# An antibody Fv against a Rhizobium phage tail assembly protein

The target is a phage tail assembly protein from Rhizobium sp. Root149, possibly a single domain of it. Its site spans helices, strands and loops, mixing charged and hydrophobic side chains.

Target: MMMVTVTLKKPVEHDGGKLTELHFNREAEVGDMILASRFSTNEEKTAVMLAALSDTPLPLFKKIKLPDFNRILDQTKHLLSDLEGNE

Starting antibody: VH: EVQLVESGGGLVQPGGSLRLSCAASGFTFSSYYMHWVRQAPGKGLEWVASINLGEDSTSYADSVKGRFTISADTSKNTAYLQMNSLRAEDTAVYYCARGGDRFTDVLSPDLYFAYWGQGTLVTVSS VL: DIQMTQSPSSLSASVGDRVTITCRASQSINFSLAWYQQKPGKAPKLLIYSALFLQSGVPSRFSGSRSGTDFTLTISSLQPEDFATYYCQQGRRSTKKWTFGQGTKVEIK

Backbone model:
Amino acid sequence: MMMVTVTLKKPVEHDGGKLTELHFNREAEVGDMILASRFSTNEEKTAVMLAALSDTPLPLFKKIKLPDFNRILDQTKHLLSDLEGNE
Amino acid sequence: EVQLVESGGGLVQPGGSLRLSCAASGFTFSSYYMHWVRQAPGKGLEWVASINLGEDSTSYADSVKGRFTISADTSKNTAYLQMNSLRAEDTAVYYCARGGDRFTDVLSPDLYFAYWGQGTLVTVSS
Amino acid sequence: DIQMTQSPSSLSASVGDRVTITCRASQSINFSLAWYQQKPGKAPKLLIYSALFLQSGVPSRFSGSRSGTDFTLTISSLQPEDFATYYCQQGRRSTKKWTFGQGTKVEIK
Repeated sequence: MMMVTVTLKKPVEHDGGKLTELHFNREAEVGDMILASRFSTNEEKTAVMLAALSDTPLPLFKKIKLPDFNRILDQTKHLLSDLEGNE
Repeated sequence: EVQLVESGGGLVQPGGSLRLSCAASGFTFSSYYMHWVRQAPGKGLEWVASINLGEDSTSYADSVKGRFTISADTSKNTAYLQMNSLRAEDTAVYYCARGGDRFTDVLSPDLYFAYWGQGTLVTVSS
Repeated sequence: DIQMTQSPSSLSASVGDRVTITCRASQSINFSLAWYQQKPGKAPKLLIYSALFLQSGVPSRFSGSRSGTDFTLTISSLQPEDFATYYCQQGRRSTKKWTFGQGTKVEIK
């Protein structure tokens, strides 16, 4: 199953809107990896790739609380493995 | 500072061809999307074409697909729009635009037009 | 294709007024919406990207909001330099067709 929806237990609040859930409904492309490669740490690269795969602005993604982020990682590890697995 | 200067507009007959240039400065050209957006007299904005030099990919509006070609010469920091088989409805001011800065482009899945040139007028009439 | 319905098509306001312009997407675009200002004879200027975020150099009286497929540009206290035409634009990268709303002209009352 390629489609994953993760509902945040603690929505990210921002003036004028909030992020309540993320939809991972596309395959990763080489372009996503190229975007992520501009960052130095593995944590940043992972966050950038997950933000891109869910069409989420990175400033909002960065405000996701760590327990919610860990749930995202757990539920999306197969999408990232496919991106990294060809190495 | 970021600067985009369009040139190559003018009067052309239906069925004719014209090549627009967008000379860019103030940034590393190869790291960005470059875009063409047009505006017919008295009308709204219409996206025309985009090129992502980092991914070597292009996209076109349906209204111009097959007739227009976006390209770039990174050694000259210049984007181009080759317009063939021109029609009266192609009459517009053509703007070139650059995507957001490296930080926001890399971090946002969105395509938006952060910097714009002054525009060049293309008139297609008999 | 994604249609952007912008309203109103024009409005009249006085300096100091709070101005609200709305844009509705025909289907979900998540946060992928930008707002632009255009003055006569000039190129558009980016105000808001990703629905909520102020572009560098844009005054803080401008703000964006999102509720589902409804997006709003707000000018909290209209200034003389804010009389212009405003456009929304959906910029979802996966669509590869980036459409603008028809524009809203903000005129002096």

Structures and binding changes alike come from computer prediction, not laboratory measurement. Numbering runs sequentially along each chain. Antibody residues are labelled heavy or light; all others are the target's. Each variant is built on, and compared with, the template, the best design so far.

## CDR-L2 and the heavy-chain loops

Q: Is light L52F predicted to be a stronger binder?

A: No, far weaker. In CDR-L2, light Leu52 rests against His14, Gly16 and Gly17. The variant yields no reliable complex, perhaps because a rigid ring fits poorly so near the target's backbone.

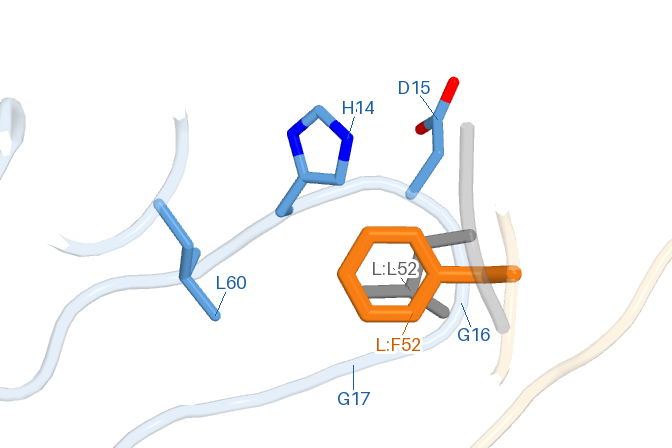
Light L52F near His14, Gly16 and Gly17, with the old side chain gray, the new one orange and the target blue. Dashes in these pictures mark polar contacts in a single prediction; the discussion ignores those that don't recur across predictions.

Q: Is heavy V106L expected to be affinity-enhancing or affinity-reducing?

A: Expected to be neither. Heavy Val106, in CDR-H3, sits against Leu35 and Phe39, whereas leucine only grazes Leu35 and Arg38. The extra carbon apparently adds no useful packing.

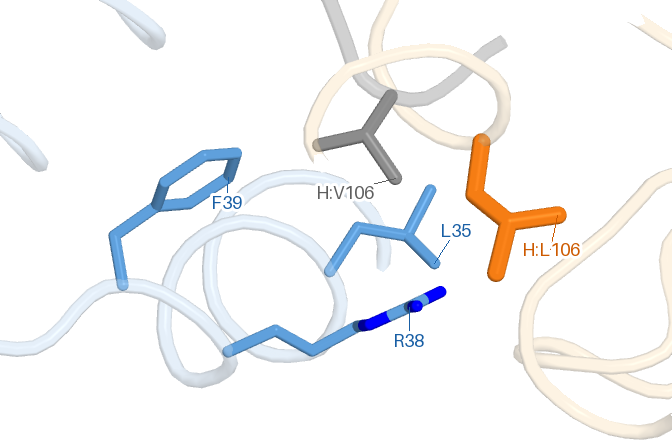
Heavy V106L near Leu35, Arg38 and Phe39.

Q: Is predicted binding preserved in heavy S57Y + R102L?

A: Preserved and improved, making this the template. Heavy position 57, in CDR-H2, has no lasting contact either way. In CDR-H3, heavy Arg102 had none, but leucine leans on Arg38, plausibly a better neighbor for an uncharged side chain. Light Lys96 also gains a salt bridge to Glu29. Neither mutation is tested alone, so credit is uncertain.

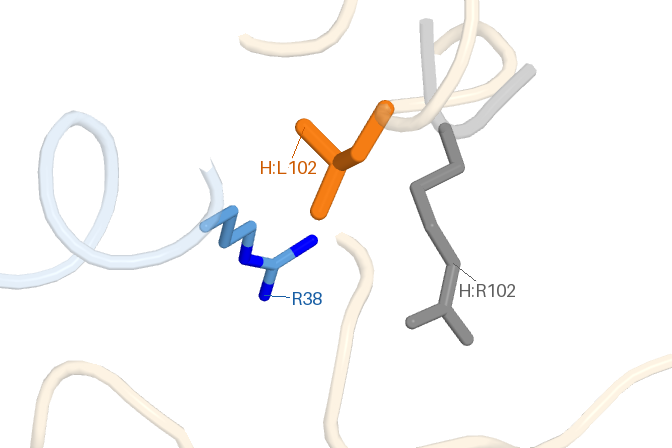
Heavy R102L beside Arg38.

## The light chain around Asp55

Q: Is light R92Y predicted to bind more strongly?

A: No, it is weaker. Light Arg92, in CDR-L3, forms a salt bridge with Asp55. Tyrosine instead contacts and hydrogen-bonds to Asn25, which seemingly fails to repay the lost charge pair.

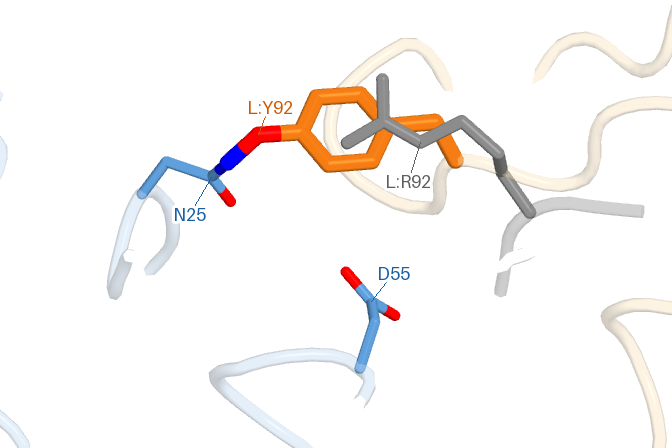
Light R92Y near Asn25 and Asp55.

Q: Should light N30D + R92Y + R93S enhance or reduce affinity?

A: It is expected to enhance it, and becomes the template. Light Arg93 paired with Asp32 but lay near the similarly charged Arg26; serine hydrogen-bonds to both Arg26 and Asp55. In CDR-L1, light Asp30 trades asparagine's bonds to the backbone of Ser54 and Asp55 for one to His23, despite nearing Asp55's negative charge. Light Tyr92 bonds to Asn25, and light Phe31 and Ser32 gain bonds to Asp55. Since R92Y alone did worse, the gain appears to need one or both companions.

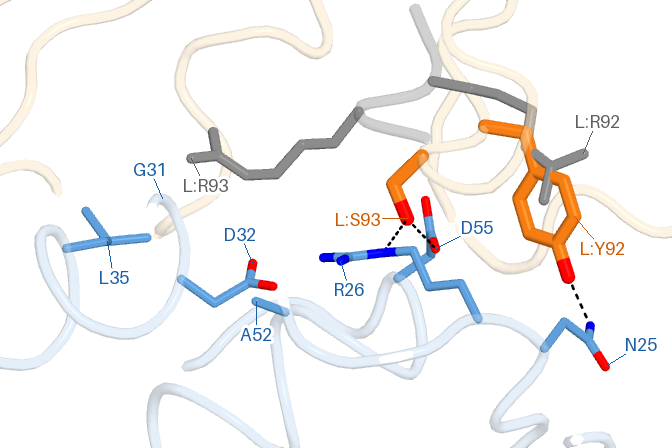
Light R92Y + R93S near Asn25, Arg26, Asp32 and Asp55.

Q: Does modelled binding survive heavy L102R + D105N + light S93R?

A: No, it falls sharply. The restored arginines both find salt bridges, heavy Arg102 with Asp32 and light Arg93 with Glu29. However, the serine's hydrogen bonds vanish, positive charge returns beside Arg26, and heavy position 102 leaves Arg38. Heavy Asn105, in CDR-H3, makes no lasting contact. New salt bridges evidently guarantee nothing.

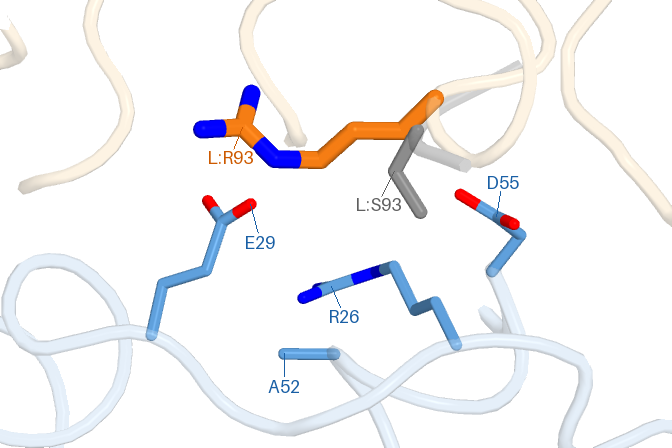
Light S93R near Arg26, Glu29 and Asp55.

## CDR-H3 and neighboring loops

Q: Is heavy D105N alone a stronger binder in the prediction?

A: No, it binds about as well. Aspartate only brushed Leu58 and Pro59, so asparagine has little to lose. This points to one or both arginines as the previous variant's problem.

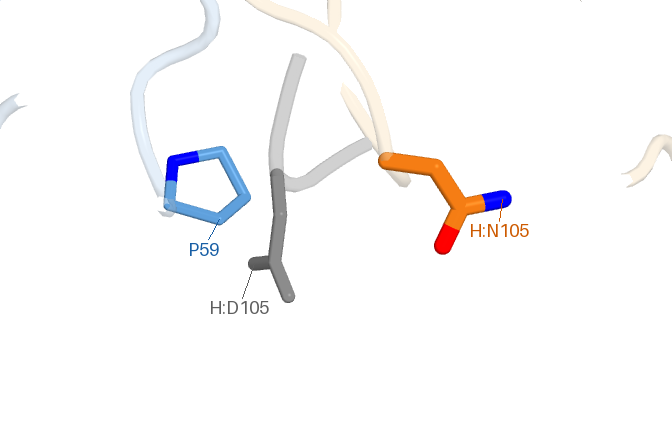
Heavy D105N near Pro59.

Q: Is heavy L111S expected to raise or lower affinity?

A: Expected to lower it greatly. Heavy Leu111 hardly reaches Asp55, and serine loses even that. Heavy Leu107 also leaves Phe39, and light Ser94 leaves Arg26, suggesting that heavy Leu111 braces the binding loops.

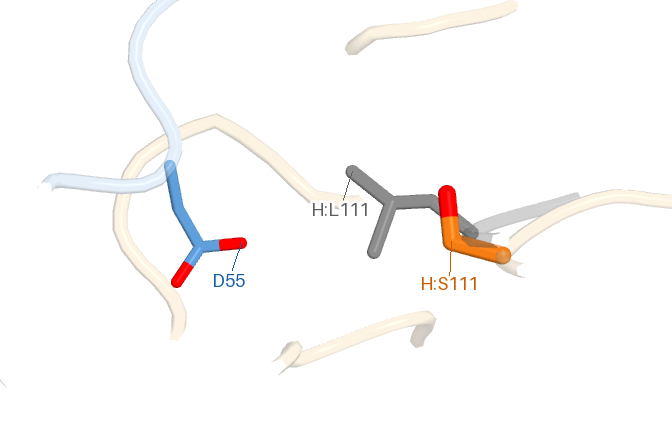
Heavy L111S near Asp55.

Q: Is predicted binding maintained in heavy Y32D + D105E + light D30N?

A: No, it is reduced. Heavy position 32, in CDR-H1, stays out of steady contact, and heavy Glu105 just skims Pro59. Light Asn30 bonds to Asp55 and the backbone of His23 and Ser54, while light Ser93 loses its backbone bond to Asp55. The contacts reveal no clear culprit.

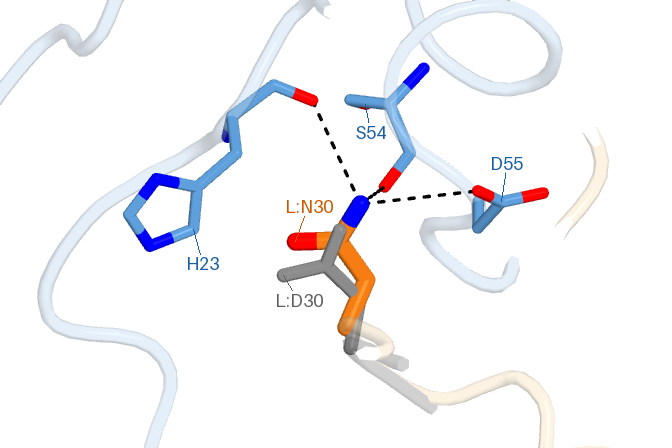
Light D30N near His23, Ser54 and Asp55.

Q: Is heavy L107F + light F53N modelled as a stronger binder?

A: No, far weaker, with no dependable placement on the target. Heavy Leu107 nestles against Phe39, Val48 and Leu58, while light Phe53 covers Pro57, Pro59 and Leu60. Crowding the first patch, putting a polar amide on the second, or both could be responsible.

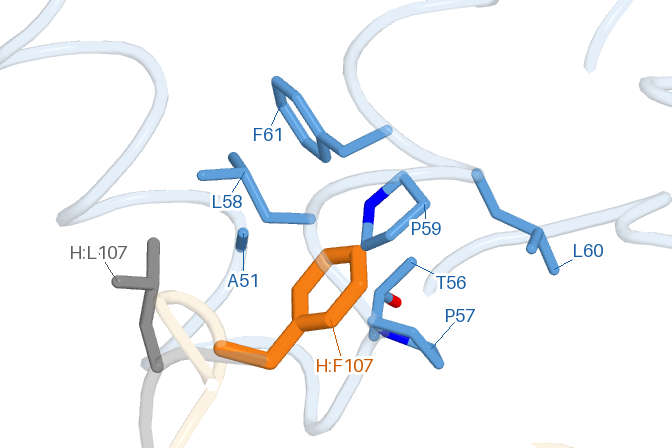
Heavy L107F, laid onto the template's pose, near Ala51, Leu58 and Phe61.

## CDR-L3 and its surroundings

Q: Is light K96N expected to be affinity-enhancing or affinity-reducing?

A: Expected to be strongly reducing, and the complex becomes uncertain. Light Lys96 forms a salt bridge with Glu29 that short, neutral asparagine cannot reproduce, the likely cause.

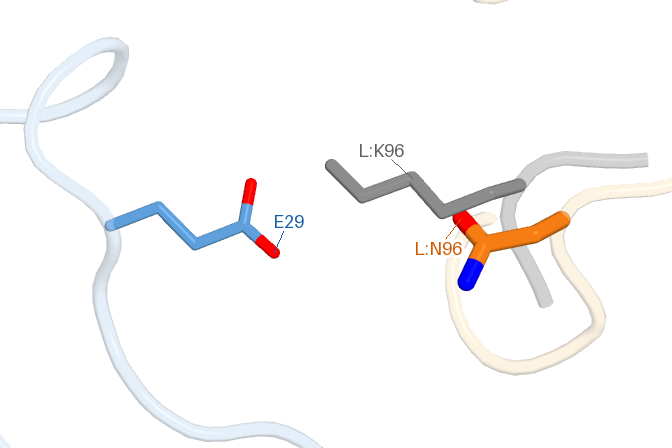
Light K96N near Glu29.

Q: Is computed binding preserved in light S93G?

A: No, it drops steeply. Glycine keeps the backbone bond to Asp55 but lacks the hydroxyl that engages Arg26 and Asp55. That loss, perhaps with added loop flexibility, would explain the result.

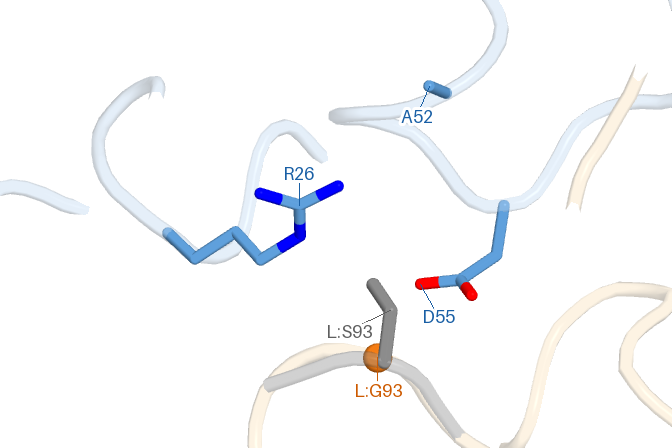
Light S93G near Arg26 and Asp55.

Q: Is heavy L111I + light S28D + S93L predicted to bind more tightly?

A: No, much more weakly, without a credible complex. Heavy Leu111 and light Ser28, in CDR-L1, only graze Asp55 and His23 respectively. Leucine cannot replace light Ser93's side-chain hydrogen bonds, making it a suspect, though the other mutations may contribute.

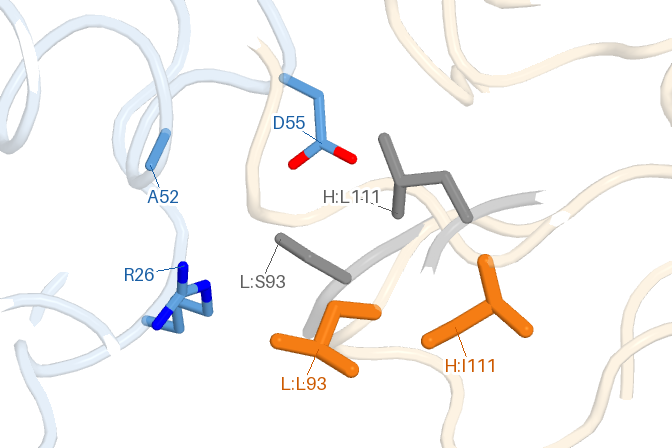
Light S93L + heavy L111I, laid onto the template's pose, near Arg26 and Asp55.

## The light-chain aromatics and CDR-H3

Q: Should heavy F103L + D105L + light F31H raise or lower affinity?

A: It is expected to lower it severely, leaving no convincing binding mode. Heavy Phe103 lies against Arg38, heavy Asp105 is peripheral, and light Phe31 contacts Leu19, Pro57 and Leu60. Losing either phenylalanine could matter, and polar histidine probably suits that greasy patch poorly.

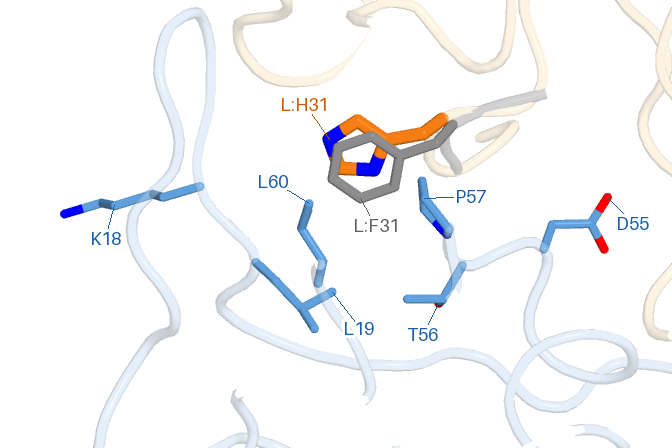
Light F31H, laid onto the template's pose, near Leu19, Pro57 and Leu60.

Q: Is predicted binding preserved in heavy L102M + light F53P?

A: No, it is greatly reduced, and the antibody's position is unclear. Methionine might imitate heavy Leu102 against Arg38, but proline removes the ring covering Pro57, Pro59 and Leu60 and constrains the backbone. It is the likelier cause, though not isolated.

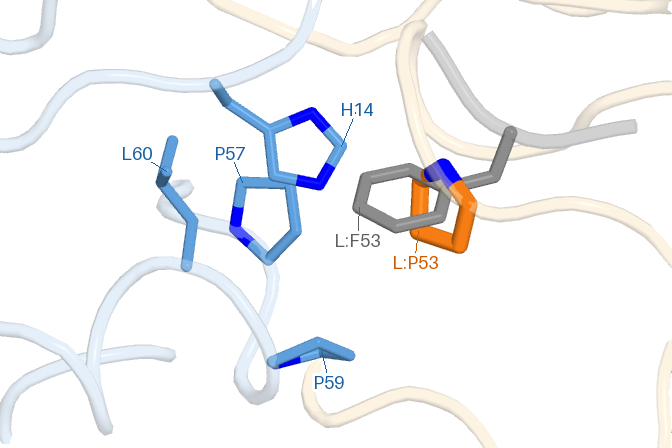
Light F53P near Pro57, Pro59 and Leu60.

Q: Is heavy D110G predicted to be a stronger binder?

A: Yes, stronger, and it becomes the template. Neither residue steadily touches the target, and heavy Leu102 and Leu107 actually lose packing, so contacts do not explain the gain. Glycine may relax CDR-H3 or remove an unhelpful charge.

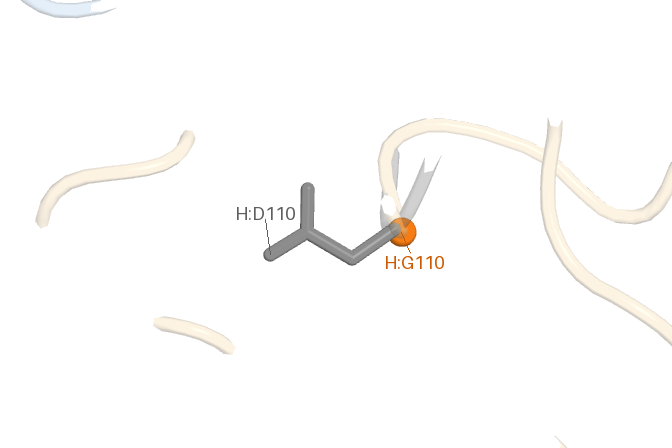
Heavy D110G, with no target residue close enough to draw.

## What the target wants

The best design carries heavy S57Y + R102L + D110G and light N30D + R92Y + R93S. It is predicted to bind far better than the start, with a confidently modelled interface.

Final antibody: VH: EVQLVESGGGLVQPGGSLRLSCAASGFTFSSYYMHWVRQAPGKGLEWVASINLGEDYTSYADSVKGRFTISADTSKNTAYLQMNSLRAEDTAVYYCARGGDLFTDVLSPGLYFAYWGQGTLVTVSS VL: DIQMTQSPSSLSASVGDRVTITCRASQSIDFSLAWYQQKPGKAPKLLIYSALFLQSGVPSRFSGSRSGTDFTLTISSLQPEDFATYYCQQGYSSTKKWTFGQGTKVEIK

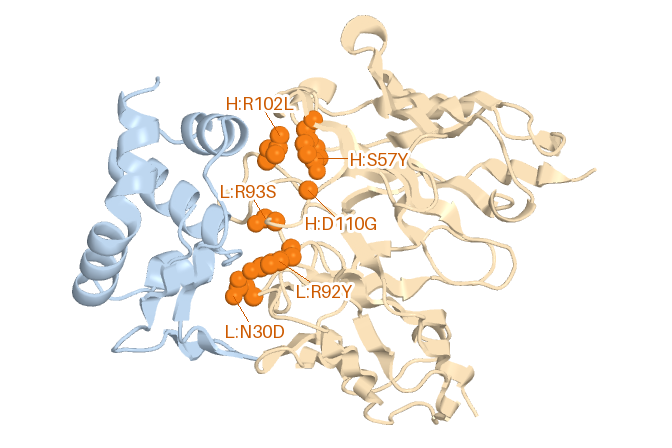
The final complex, with the target pale blue, the antibody pale orange and side chains that differ from the start as orange spheres.

The predictions favor an interface carried mostly by the light chain. It needs a small hydrogen-bonding side chain at light Ser93 for Arg26 and Asp55, a positive charge at light Lys96 for Glu29, and leucine at light position 52 against His14 and Gly16. Light Phe31 and Phe53 supply aromatic cover around Pro57 and Leu60, though they were changed only in combinations. Light Asp30 and Tyr92 bond to His23 and Asn25, and are favored as a set with light Ser93.

In CDR-H3, the predictions favor keeping heavy Phe103 against Arg38, leucine at heavy position 111 and glycine at 110, while heavy positions 105 and 106 tolerate conservative changes. They argue against a ring at light position 52, glycine at light 93, asparagine at light 96, serine at heavy 111, and restoring arginine at both heavy 102 and light 93.